A minibinder for a bacterial sulfatase-modifying factor enzyme-like domain-containing protein

A tyrosine on a surface loop marks this site, in the company of two tryptophans, an arginine, an aspartate and several serines. The target is a bacterial sulfatase-modifying factor enzyme-like domain-containing protein, possibly just one domain of it, and the binder is a helical minibinder of 73 residues. All structures and binding effects described here are computed predictions, not experimental findings.

Target sequence: MAPRPSKITTGSSYTDPTTGMELVLVKGGCFQMGDTFGNGDSDEKPVHEVCADDFYIGKYEVTQGQWKEIMVSNPSWFKDCGDNCPVEQVSWNAAQDFIKKLNQKTGKNYRLPTEVEWEYAARSGGKSEKYSGGNDADSAAWYSSNSGSKTHPVGTKSPNGLGIYDMSGSVWEWVQDWYDEGYYRRSPRNNPRGADSGTIRVLRGGSWANTPANLRASDRNGLDPSHRYADDGFRVVRTK

Starting binder sequence: MEEFKKFIKKLTIPELEKLLKFLKEEKEKVKLIVHYYQQAGNKEKNVFYMKVYILLLRMIEATEEEIPEKKSQ

The predicted pose of the binder on its target:
Amino acid sequence: MAPRPSKITTGSSYTDPTTGMELVLVKGGCFQMGDTFGNGDSDEKPVHEVCADDFYIGKYEVTQGQWKEIMVSNPSWFKDCGDNCPVEQVSWNAAQDFIKKLNQKTGKNYRLPTEVEWEYAARSGGKSEKYSGGNDADSAAWYSSNSGSKTHPVGTKSPNGLGIYDMSGSVWEWVQDWYDEGYYRRSPRNNPRGADSGTIRVLRGGSWANTPANLRASDRNGLDPSHRYADDGFRVVRTK
Amino acid sequence: MEEFKKFIKKLTIPELEKLLKFLKEEKEKVKLIVHYYQQAGNKEKNVFYMKVYILLLRMIEATEEEIPEKKSQ
């Protein structure tokens, strides 16, 4: 018997009192990371067990409104989408600048997720979910077939089992890790942080411009941390 | 985009696959051009090449959609 989703079980929501950012407490655990579905790319292999500690993760991608409150200017291409749409045209470096100022304003220790934290959360706590929010791309994600070639307000597709939105589709999401195609072969088991060095950073989740292949929870991409395009954004995490 | 969609409907699956490869290669080149003008602070060129980037994304999408459509007919 599958229990119904409970507001109390997922009622570990937290609203940052300074900014109003909504976060979800993700209870840590271990899971099978990588291509658990059998048809993924080589950088999603081997499937391996990793464990993450507890963390809070943004319920949504950082929005244009949230970005403007901290950074003043709005870098986004799709400004007419509005304040509740994800910020995009932000580099990994710019995301770090935002986080630095967010921490100064809130007194908290926000950061980008690690790749492990991202995938664990996207899979509703490490479960066998193809897309974050289920196995139907149309219900779970804004992507090439349904986006109209643009972004949309956050939280308008189906959430995953942890109540997190838009981890498949909408905008690619920067994570902390350096991209290394072969990292999974040498990943430590506990709280891996990616390669010690590199030239490109990891992006996850796919975007409004991508096919379902890039929406899979296990899909990996990389991009120079100074580059910024209309399909690149991020969400934040913090410890505790 | 209407004229582009009419054009690709006339193509065979191998021709669509060749077009798709070409469009993806051009997209990568344009991404570098966008980055260059972003760093240079050239707003006019940045806006122009971002429009080209977005157009390429739309053309790639249409071409990718056409392949399974032809296979189903």

The starting binder rests helix 2 against target S226, H227, R228 and Y229, while helix 3 crosses target W77 and W208. Each variant is made from, and compared with, the working design, meaning the best so far. Replacements always refer to the binder.

What do H35D and V47A together do to target engagement?

Prediction: Engagement is probably weaker. Binder H35 in helix 2 lies against target S226 and H227, while V47 in helix 3 grazes target W77. Both replacements shrink the side chain and may cost contact, but the variant cannot be placed reliably, so its new contacts are unknown.

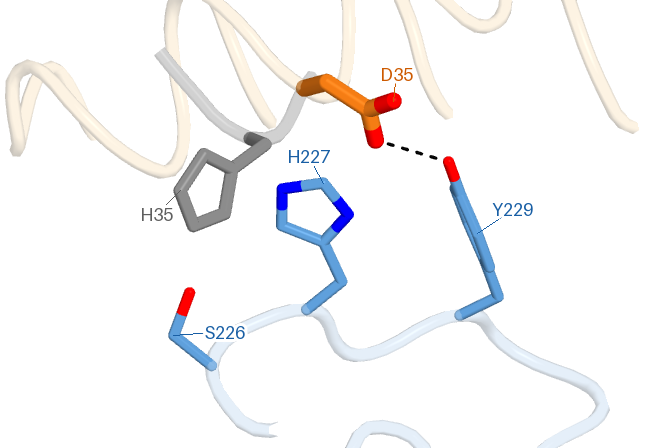
H35D near target S226, H227 and Y229, with the old side chain gray, the new one orange and target residues blue. These views use one predicted model apiece and draw its polar contacts as dashes; only those that persist from model to model count as bonds in the text.

Which binds more tightly, the K31M and H35S variant or the working design?

Prediction: The working design does. Binder K31 in helix 2 leans on target Y229 and shares a backbone hydrogen bond with it. Serine at binder position 35 is probably too small to cover target S226 and H227 as histidine does, though either replacement could be responsible.

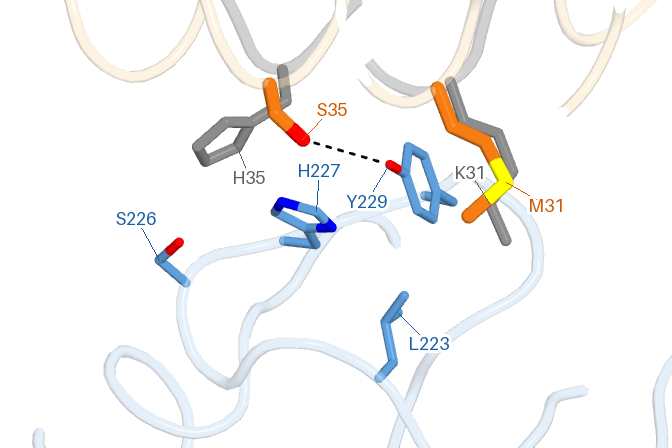
K31M and H35S beside target L223, S226, H227 and Y229.

If only variants that improve binding are kept, does N46Y qualify?

Prediction: It doesn't; expected binding falls sharply. Binder N46 in helix 3 has no lasting contact with the target, and the variant has no dependable placement, so contacts do not explain the loss. A bulky ring may simply fit poorly here.

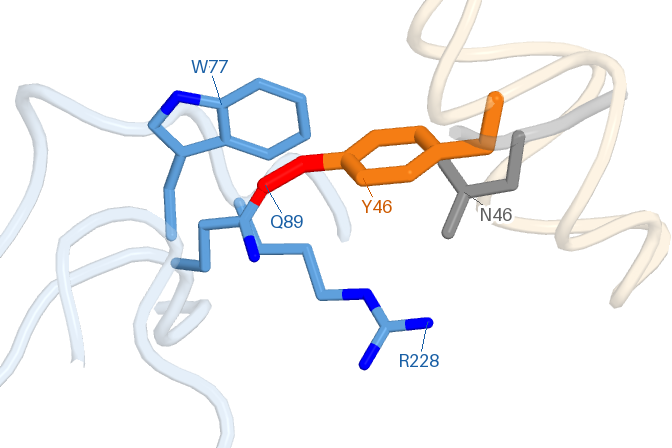
N46Y with target W77, Q89 and R228.

Suppose Y53K is introduced into the binder. What happens to binding?

Prediction: It probably weakens greatly. Binder Y53 in helix 3 sits against target Y229 and D231 and hydrogen bonds to the aspartate. Lysine could in principle pair with that acid, but its flexible chain seems a poor substitute for a flat ring holding a hydroxyl in place.

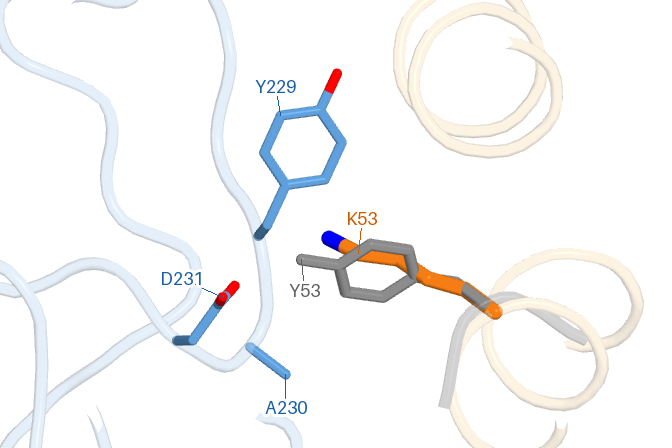
Y53K laid onto the working design's pose, with target Y229, A230 and D231.

Is the variant with H35D alone predicted to bind more strongly?

Prediction: No, it appears to bind far more weakly. A short, charged aspartate presumably cannot reproduce the histidine ring's fit against target S226 and H227. The contacts do not show why the loss is milder when V47A accompanies it.

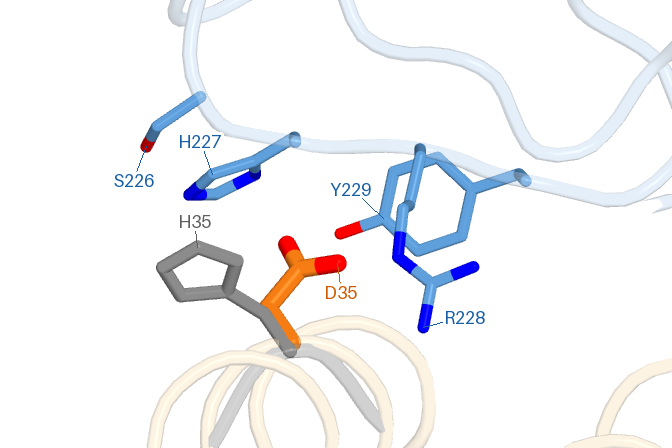
H35D overlaid on the working design's pose, near target S226, H227, R228 and Y229.

What is the consequence of K31M alone for target engagement?

Prediction: Engagement is probably much weaker. Methionine keeps a long side chain that might lie along target Y229 as lysine does, but it removes a positive charge. With no trustworthy bound arrangement for this variant, the cause of the drop remains unclear.

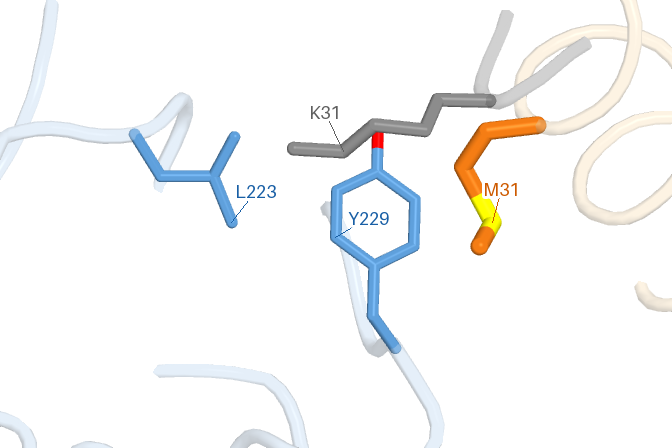
K31M next to target L223 and Y229.

Between the I54F variant and the working design, which holds the target more tightly?

Prediction: The working design is expected to. Binder I54 in helix 3 nestles against target W77 and W208. Phenylalanine is also hydrophobic, so the loss suggests that shape matters, with a broad, rigid ring perhaps crowding the two tryptophans.

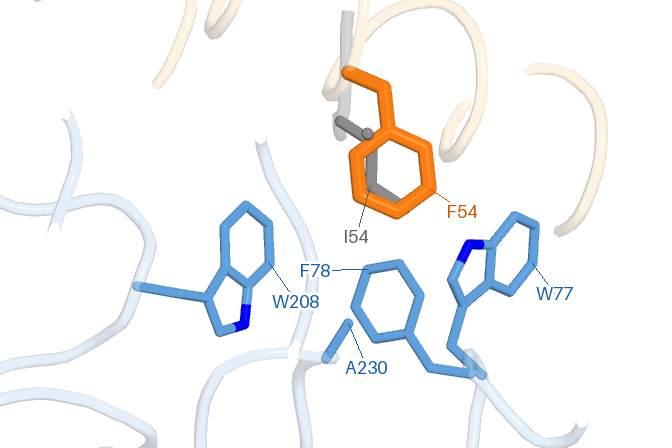
I54F among target W77, F78, W208 and A230.

Does the pairing of L32R and Y53G qualify as an improvement?

Prediction: It doesn't; modelled binding drops steeply. Binder L32 in helix 2 only brushes target H227 and Y229, whereas glycine at position 53 removes the entire side chain that meets target Y229 and D231. Glycine also tends to loosen helices, making Y53G the likelier cause, although neither replacement is tested alone.

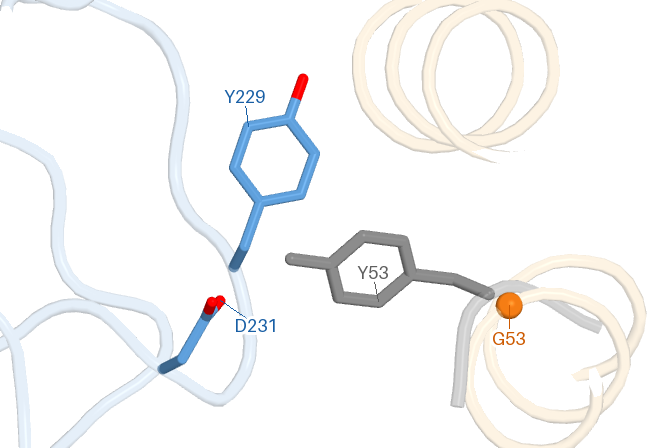
Y53G superimposed on the working design's pose, with target Y229 and D231.

If the binder carries I54R, what becomes of its binding?

Prediction: It likely becomes far weaker. Arginine can stack on tryptophan, but here it would probably bury a charge where isoleucine fits against target W77 and W208. Together with I54F, this suggests a preference for a compact, nonpolar side chain.

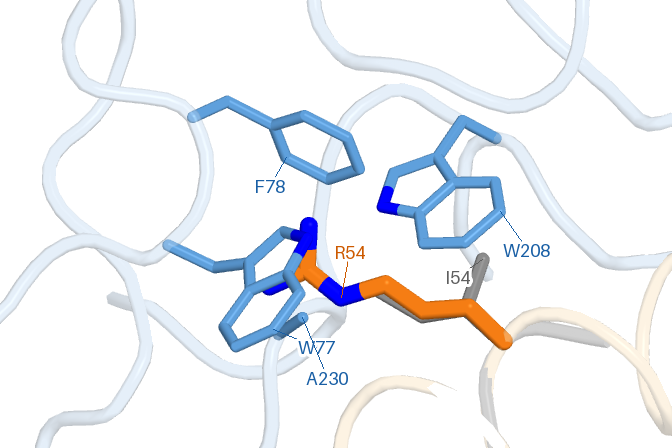
I54R set onto the working design's pose, among target W77, F78, W208 and A230.

Is stronger binding expected from the M50V variant?

Prediction: No, it appears much weaker. Binder M50 in helix 3 extends to target W77 and Q89. Valine is shorter, branches close to the backbone and is less suited to a helix, so it plausibly cannot span the same distance.

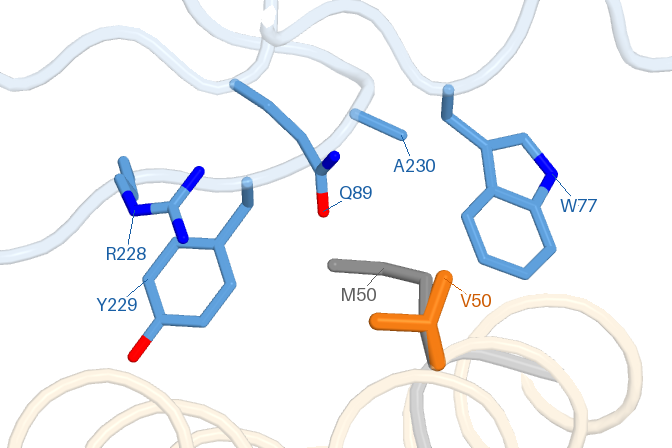
M50V laid onto the working design's pose, with target W77, Q89, R228, Y229 and A230.

How does E65H affect engagement with the target?

Prediction: Engagement probably weakens. Binder E65 in helix 3 makes only glancing contact with target S144 and S145. Histidine trades the negative charge for a largely neutral ring, but so light a contact offers no clear explanation.

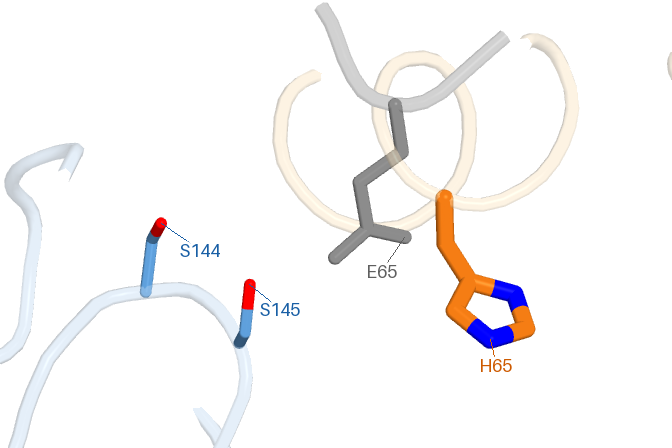
E65H close to target S144 and S145.

Which is the tighter binder, the Y53N and L57P variant or the working design?

Prediction: The working design, by a wide computed margin. Asparagine lacks the tyrosine's reach toward target Y229 and D231. Proline replaces a leucine that rests on target W208 and A209, and it may also kink helix 3. Either could account for the loss.

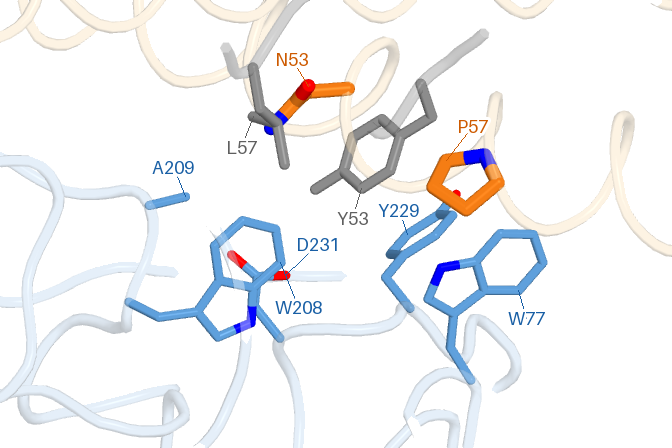
Y53N and L57P with target W77, W208, A209, Y229 and D231.

With better binding as the requirement, do K51M and Y53H together qualify?

Prediction: They don't; predicted binding goes down a long way. Binder K51 in helix 3 lies on target W77, where methionine would offer no charge to attract the ring. Histidine at position 53 stays aromatic but may fall short of target D231. The two effects cannot be separated.

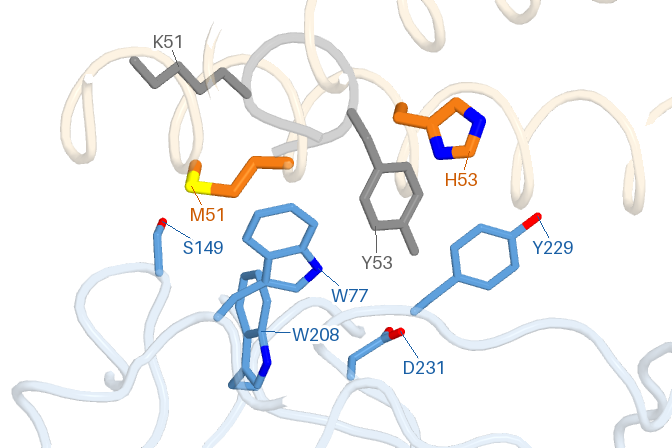
K51M and Y53H alongside target W77, S149, W208, Y229 and D231.

Suppose K31M and N46E are introduced together. How does binding respond?

Prediction: It likely improves greatly, and this variant becomes the working design, carrying both replacements forward. Where asparagine has no steady partner, binder E46 forms a salt bridge with target R228. Binder M31 retains the packing and backbone hydrogen bond that lysine makes with target Y229. Since K31M alone fares badly, the gain points to the new charge pair, though whether methionine helps once E46 is present remains untested.

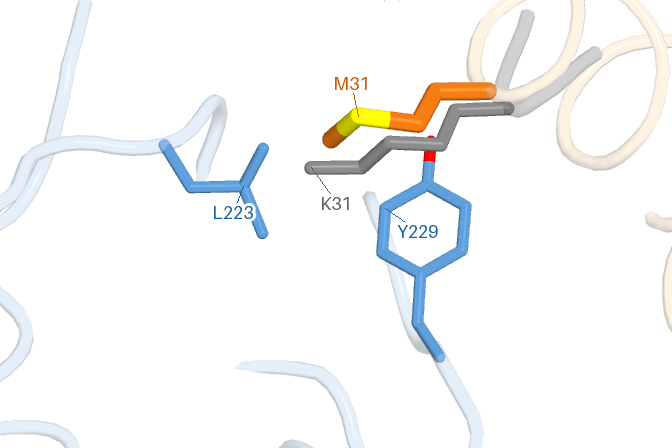
K31M, from the variant that also carries N46E, beside target L223 and Y229.

Is the E46Q variant predicted to bind more strongly than this new working design?

Prediction: No, it appears to bind far more weakly, so E46 stays. Glutamine is nearly the same size as glutamate but is neutral and cannot form a salt bridge with target R228. The comparison suggests that length is not enough and that this position needs the negative charge.

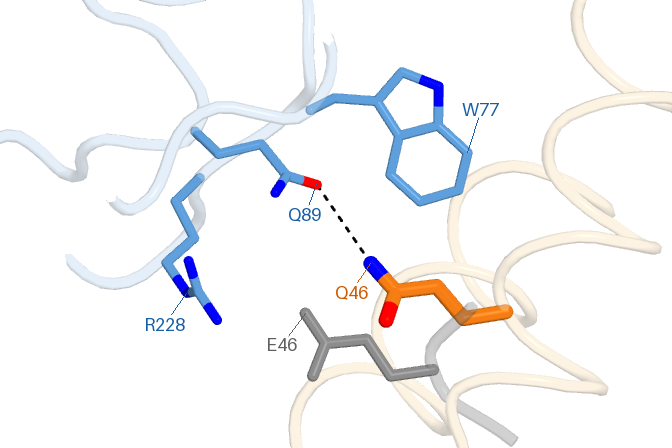
E46Q near target W77, Q89 and R228.

What does E61A mean for target engagement?

Prediction: Engagement is probably much stronger, and the replacement is kept. In the working design, binder E61 in helix 3 presses against target S144, A209 and N210 and hydrogen bonds to the backbone of target T211. Alanine only skims target S144, A209 and T211, while binder E64 gains a hydrogen bond to T211. Stripping water from E61 may cost more than its contacts repay, and a small, helix-friendly alanine may let its neighbour settle into place.

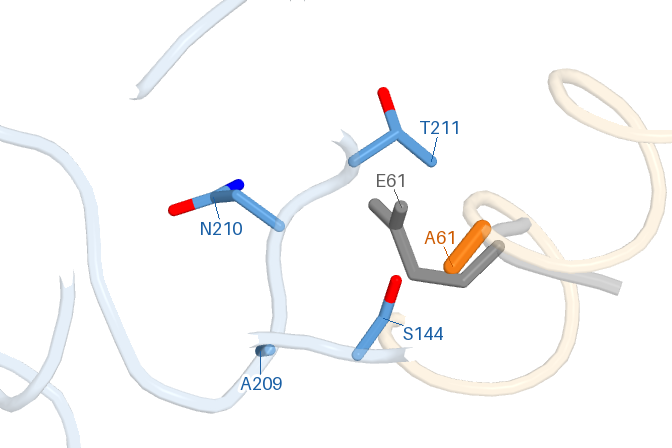
E61A with target S144, A209, N210 and T211.

The best design overall carries K31M, N46E and E61A. It is predicted to bind far better than the starting binder, and its interface is modelled with confidence.

Final binder sequence: MEEFKKFIKKLTIPELEKLLKFLKEEKEKVMLIVHYYQQAGNKEKEVFYMKVYILLLRMIAATEEEIPEKKSQ

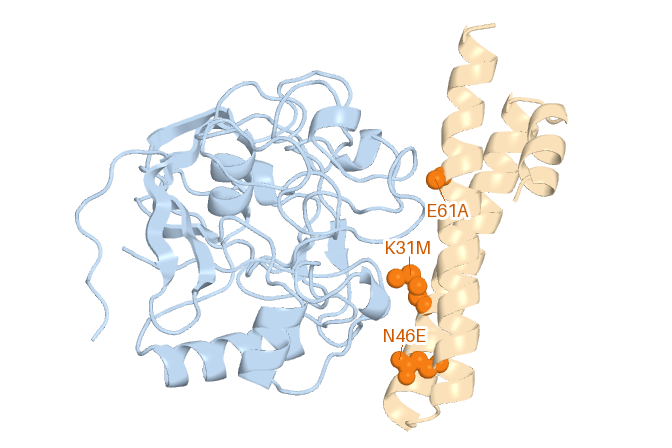
The whole final complex, with the target pale blue, the binder pale orange and the side chains changed by K31M, N46E and E61A as orange spheres.

For this target, the predictions favor a closely fitted core on helix 3: a long, flexible M50 against target W77, Q89 and Y229, a compact I54 against target W77 and W208, and Y53 offering its ring to target Y229 and a hydrogen bond to target D231. On helix 2, they favor the H35 ring against target S226 and H227. Binder M31 and V34 also cover target Y229, Q38 bonds to the backbone of target R228, and V47, K51, L57 and R58 extend the interface, although their individual worth is less certain.

Around that core, the predictions favor a negatively charged side chain at binder position 46 to meet target R228, and a small one at position 61, with E64 bonding to target T211. They count against tyrosine or a neutral amide at 46, aspartate at 35, valine at 50, a large ring or positive charge at 54, histidine at 65, and giving up the tyrosine at 53. Methionine at 31 fares well only alongside E46, and general helix chemistry argues for keeping glycine and proline out of helix 3.